The target was a DsbA family protein from Streptomyces.

Target sequence: MSDSTTTRPVVLDVWCELQCPDCRTALDDVRALRARYGDLLEPRLRHFPLEKHRHAYAAAQAAEEAAEQGAGWPYVEAVLASTEELAARGEPFLVETARALGLDAEEFDTALIDGRHFLTVDADQAEGKAIGVTGTPTYVIDGERFDGGKSQEGLRERVEAVVDRLLGRAPSSK

Starting nanobody, numbered sequentially like the target rather than by an antibody scheme: QVQLQESGGGLVQPGGSLRLSCAASGTIIRLLDMGWYRQAPGKERELVASITSDGSTNYAESVEGRFTISRDNVKNTLYLQMNSLKPEDTAMYYCRDWWGTSWGQGTQVTVSS

Predicted structure:
């Protein structure tokens, strides 16, 4: 009897949108978690553009195009470093960021104009709403949702506790 | 889609040198945090050397001073220069970007007298 399911990496869904400054802090947490757990933890970017942020949908599509060009996370990090520029400039900022990173900016611009990734982003947002995501950043792991709520203090520790449990690691003393 | 192809392994005597290559396609290696990993028979995979997108490097204690990670952004290729090789360096070697979730076939390094 083959058993291919008990050694799979733990998936961490990170619900973000690129006009949200708090999502930059989420990237720092994801890097720390990945450093601790290595290939036992698989982070995935999930799009949750907030309606109050005018350019969040376009930025999510931009992140998908960057991922298709092999640079999704570097692009997300670059945009989140300057959320005020995104807020002020919109799609020109998104394309300029792609060019500065050396991505194919003409294909990038075409993808935004054509709405190439719109359905992917829309499906993510719908799923996020269906599972109770109301803001960003929000982590989801093993069906359990974690958000900043009152503050982001202890959020990484709470995620670590779940990951340790799923991997069969005894937690250290409380 | 990102594809990484390891090469450059082989059989070498203790004290010898090898240069491993990791050719990348579907990505721009300059933008990635990358690492070389190794797995000896019956052991877990371990990180050997890493290089961040801004060029900072880090090494496992067991190889520091003997191995050098580098990349050629024109050729879109990551390298591992391995000097003063020891029998305990015998392993299958893999390259991978920080965000990657799958492993390639790797390249075998065998150090024996």

Every structure and change in binding described here was predicted by computer, not measured.

The first candidate carried I28N, in the binder's CDR1, and with it the nanobody became a weaker binder in the model. Neither the isoleucine nor the asparagine version settled into a reliable position on the target, so no contacts could explain the difference. The starting design remained the running best.

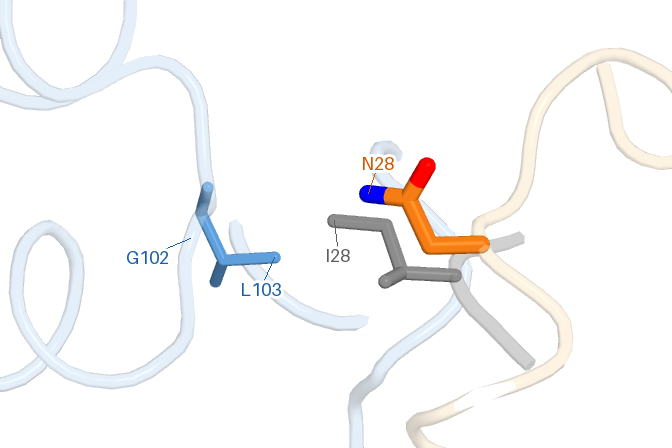
I28N near target G102 and L103, with the old side chain in gray, the new one in orange and target residues in blue. Each close-up shows one of several predicted models, with close polar atoms joined by dashes; some don't hold up in repeat predictions, and the text doesn't count them.

Following G26R and I28L, both in CDR1, the binder was predicted to hold the target less tightly. A flexible glycine became a long, positive arginine, and isoleucine became its isomer. The binder's placement was still uncertain, leaving the loss unexplained, and both were dropped.

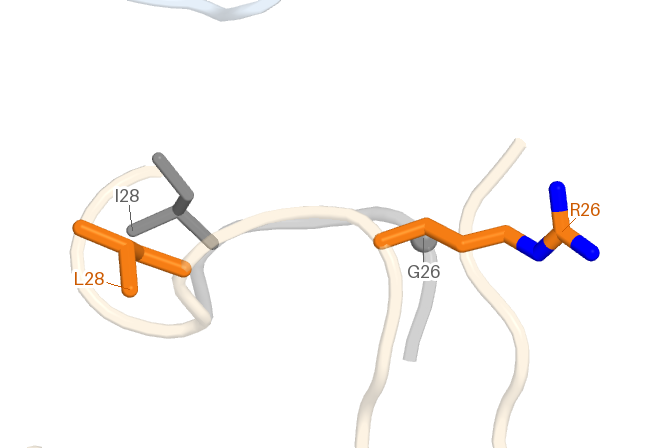
G26R and I28L, with the old binder laid onto the new pose and no target residue near enough to draw.

Under L31A, also in CDR1, predicted affinity for the target went up sharply. The binder now had a well-defined pose, with its A31 resting against target L101. A methyl group may have fitted where leucine's branched side chain kept the surfaces apart. This candidate became the running best.

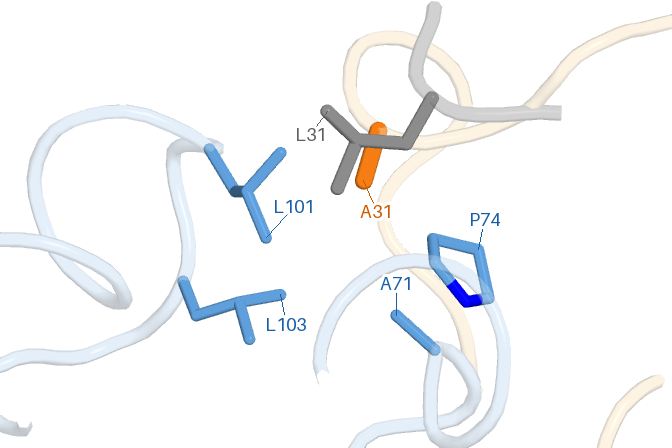
L31A with target A71, P74, L101 and L103.

All told, the next variant, W99V in CDR3, bound far more weakly in the model. The tryptophan had lain against target V30, R31, P43, W73, P74 and E77, and had hydrogen-bonded to E77. Valine has neither the broad ring nor its hydrogen-bond donor, which probably explains why the pose became uncertain. W99 stayed.

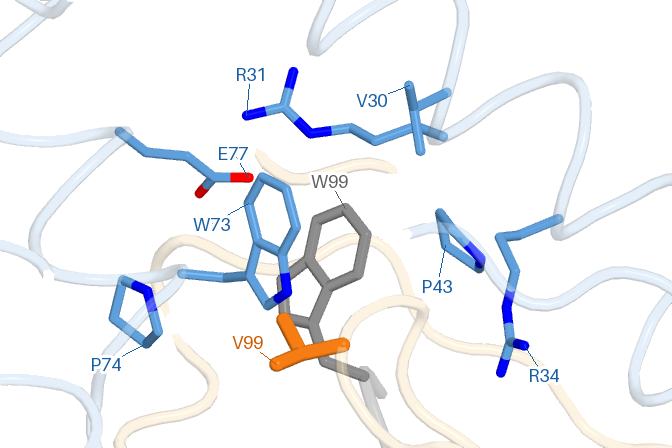
W99V with target V30, R31, R34, P43, W73, P74 and E77.

Predicted binding under T27V in CDR1 and G100L in CDR3 was impaired. Binder T27 had leaned on target G70 and hydrogen-bonded to its backbone, whereas valine only grazed target L101 and G102. Binder G100 had made a backbone hydrogen bond to target R34, which leucine lost.

The binder also shifted. Its V2 and I28 gained backbone hydrogen bonds to target Q69 and L101, respectively, but the losses included a salt bridge from binder R96 to target D39. Neither substitution could be blamed alone, and neither was kept.

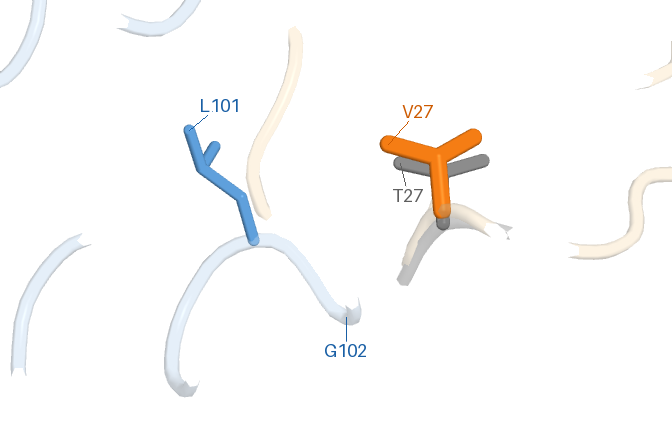
T27V near target L101 and G102, with the old binder laid onto the new pose.

It seemed from the model that the variant with I28V and W99K bound far less strongly than the running best. Binder I28 had touched target L103 and W99 had made its broad set of contacts, but the variant had no dependable pose. A flexible, charged lysine is a poor substitute for an aromatic ring, so W99K was the likelier cause, though it was not tested alone. Both were discarded.

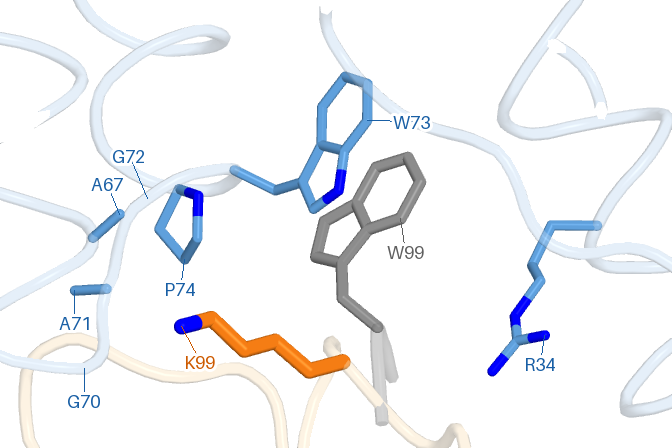
W99K, with the variant laid onto the earlier design's pose, near target residues including R34, W73 and P74.

Once T27I and I28N were introduced together, the nanobody became a tighter binder in the prediction. Position 27 traded its contacts with target G70 for nonpolar contact with target L103. Position 28 left L103, and the asparagine instead lay against target L101 and hydrogen-bonded to the backbones of A100 and L101.

The pose moved, giving binder V2 a backbone hydrogen bond to target Q69 and carrying binder L32 from target A71 to P74. Binder R30 lost its bond to target A100, and W99 its contact with P43. The pair entered the running best. I28N alone had hurt the starting design, so its effect apparently depended on its neighbors, or T27I supplied the gain.

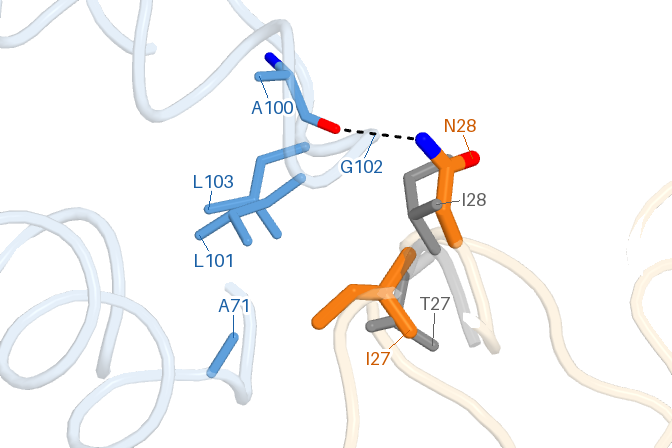
T27I and I28N near target A71, A100, L101, G102 and L103, with the old binder laid onto the new pose.

Following N28Y and G100I, the binder was expected to grip the target much less tightly. Tyrosine kept the backbone bond to target L101 and spread across A100 to G102, but lost asparagine's bond to A100, which binder R30 took up. Isoleucine at 100 lost the backbone bond to target R34, as leucine had. Glycine may allow a backbone shape that larger residues resist, although it was never replaced alone. The running best was unchanged.

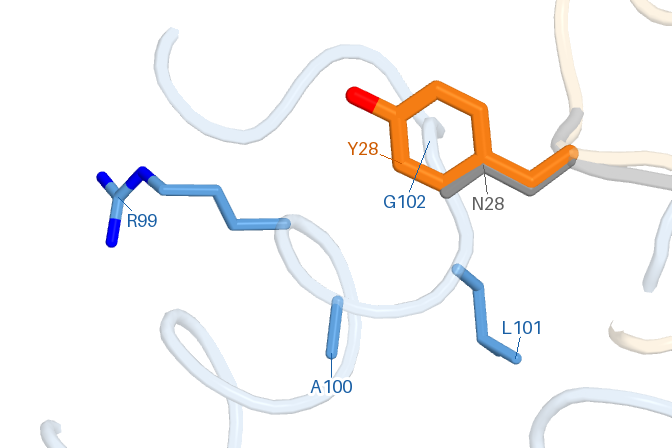
N28Y with target R99, A100, L101 and G102.

Under W99I, computed affinity went down steeply. The tryptophan's contacts, including its bond to target E77, gave way to an unresolved pose. Isoleucine is hydrophobic and larger than valine, so the site seemed to need more than a greasy side chain, probably the flat ring and its NH. Tryptophan was retained.

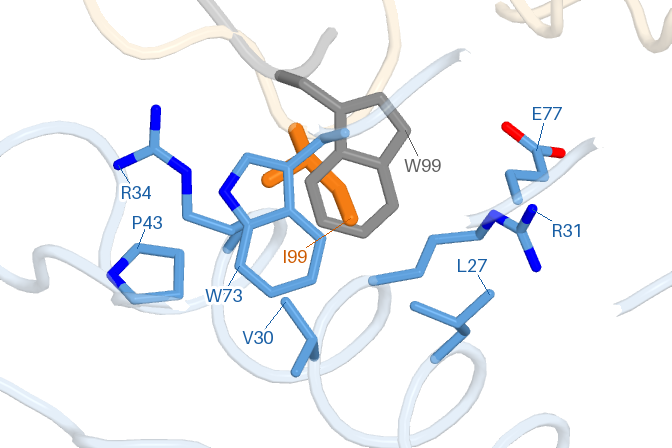
W99I with target L27, V30, R31, R34, P43, W73 and E77.

All told, the variant with I27V and R30L, both in CDR1, was predicted to bind more strongly. The contacts did not explain it. Valine only brushed target L101 to L103, where isoleucine had pressed on L103, and binder N28 lost its bond to target A100 and its packing against L101. Neither residue at binder position 30 touched the target consistently, though removing a positive charge may have helped with an arginine-bearing target. Both were carried forward.

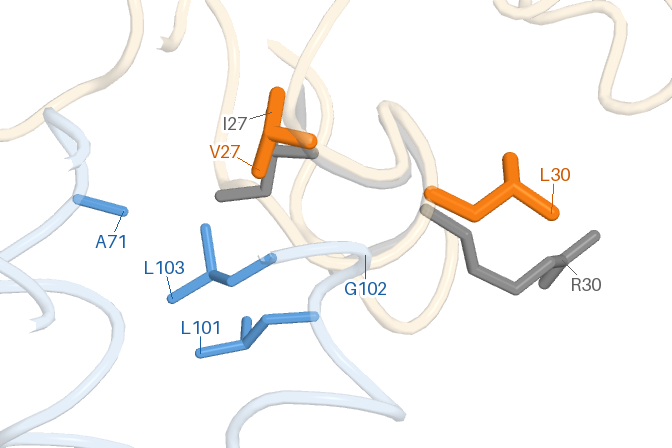
I27V and R30L with target A71, L101, G102 and L103.

Modelled binding under A31S and L32F in CDR1 was severely impaired. Serine kept alanine's contact with target L101 and added a hydrogen bond to the A100 backbone. Phenylalanine kept leucine's contact with target P74 and also reached A71 and L101. The extra contacts did not account for the loss, though a hydroxyl or a bulky ring may have suited this snug, nonpolar spot poorly. Neither was adopted.

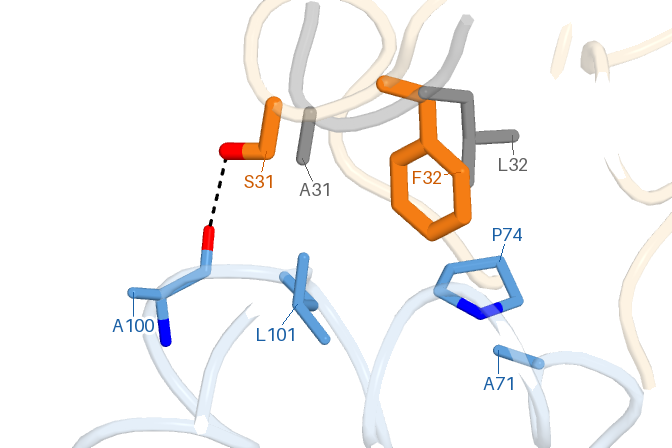
A31S and L32F with target A71, P74, A100 and L101.

It appeared that the V27T variant bound far less strongly than the running best in the model. Valine's light contact with target L101 to L103 became a hydrogen bond to the L101 backbone, and binder W103 gained contact with target D39. The two side chains are similar in shape, so the likely cost was placing a hydroxyl beside leucines, where one hydrogen bond may not repay the loss of water. Valine stayed.

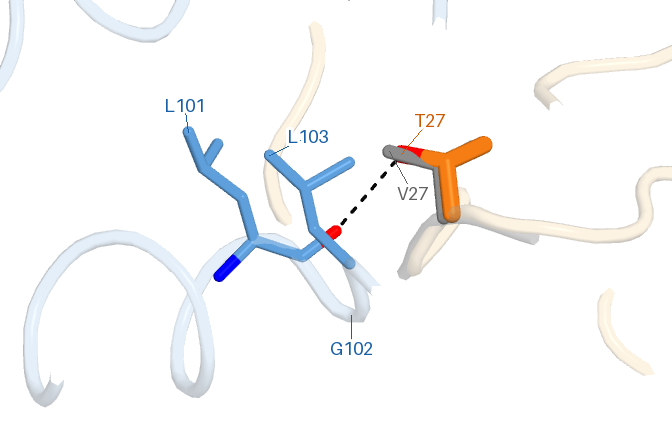
V27T with target L101, G102 and L103.

Once R96K and D97A were introduced in CDR3, the nanobody became a much weaker predicted binder. Its R96 had formed a salt bridge with target D39, despite lying near the positive R34, while its D97 had only skimmed target P74. The variant could not be placed reliably. Lysine may have lacked arginine's reach and geometry, or D97 may have supported the loop, and this candidate could not separate the two. Both were set aside.

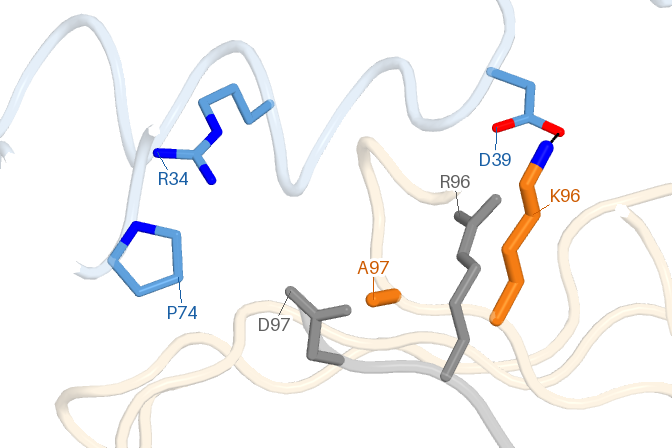
R96K and D97A with target R34, D39 and P74.

Following D33S in CDR1, the binder was predicted to bind far less tightly. The aspartate had formed a salt bridge with target R31, while serine made no lasting contact, and binder W98 lost its hold on R31 too. The charge pair apparently outweighed any repulsion from nearby target E77, and may have held the arginine in place for the ring. D33 was kept.

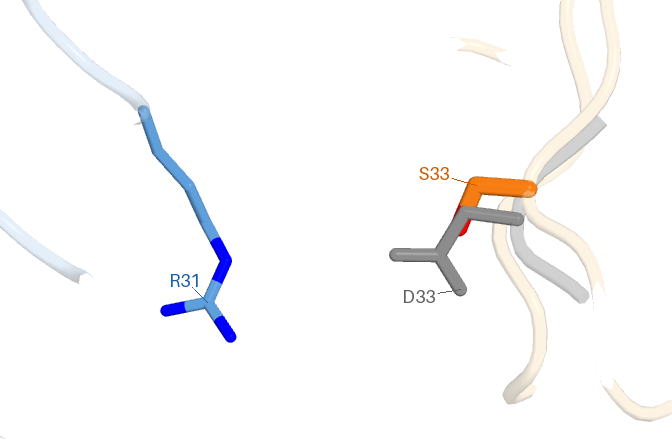
D33S with target R31.

Under V27T and N28I, predicted affinity went down sharply. Threonine lost even valine's faint contacts. Isoleucine touched target G102 but lacked asparagine's backbone bond to L101, and binder V2 lost its bond to target Q69. Since V27T had been very costly alone, the effect of N28I was unclear. Neither went forward.

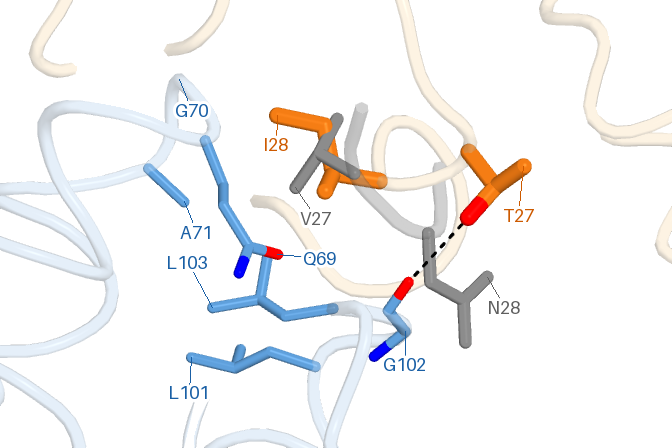
V27T and N28I near target Q69 to A71 and L101 to L103, with the old binder laid onto the new pose.

All told, the variant with N58D in CDR2 and W98F in CDR3 bound more strongly in the model. Position 58 had no consistent target contact before or after. Phenylalanine lay against target R31, R34 and A35 just as tryptophan had, while binder V27 gained contact with target L103 and W99 with R34. The smaller ring may have let the surfaces settle closer, but a contribution from the added negative charge could not be excluded. Both joined the running best.

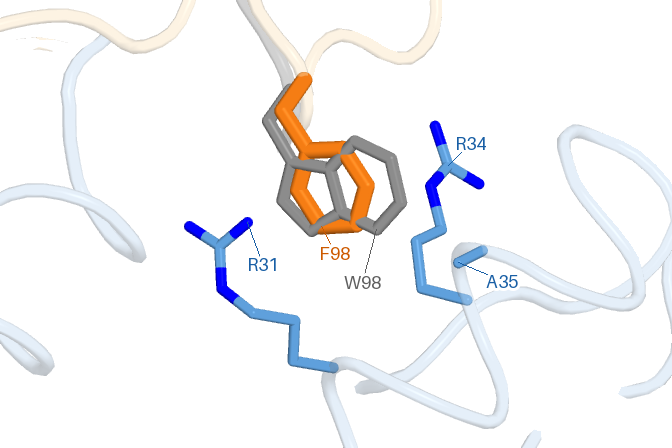
W98F with target R31, R34 and A35.

That candidate was the best overall, differing from the start by T27V, I28N, R30L, L31A, N58D and W98F. It had a well-defined interface and was predicted to bind far more strongly than the starting design.

Final sequence: QVQLQESGGGLVQPGGSLRLSCAASGVNILALDMGWYRQAPGKERELVASITSDGSTDYAESVEGRFTISRDNVKNTLYLQMNSLKPEDTAMYYCRDFWGTSWGQGTQVTVSS

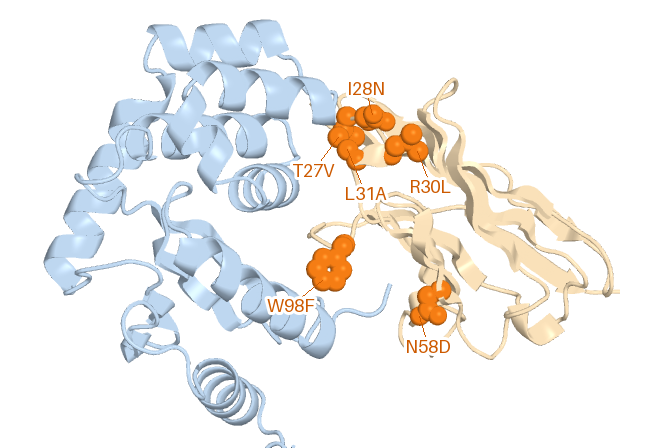
The final complex, with the target in pale blue, the binder in pale orange and the side chains that differ from the start as orange spheres.

The predictions favored a binder anchored by tryptophan at 99, lying among target L27, V30, R31, R34, P43, W73, P74 and E77 and hydrogen-bonding to E77. Beside it, they favored an aromatic ring at 98 against target R31, R34 and A35, and glycine at 100 for the backbone bond to R34. Salt bridges joined binder D33 to target R31 and binder R96 to target D39, and framework residues V2 and W103 added hydrogen bonds to target Q69 and D39, respectively.

Facing target P74, L101 and L103, the model preferred modest nonpolar side chains on the binder: leucine at 32, alanine at 31 and valine at 27, with N28 bonding backbone to backbone with L101. It argued against replacing W99, removing the charge at 33, leucine at 31 and threonine at 27. On the weaker evidence of paired substitutions, it also disfavored bulk at 100 and the changes tried at 31 and 32 and at 96 and 97.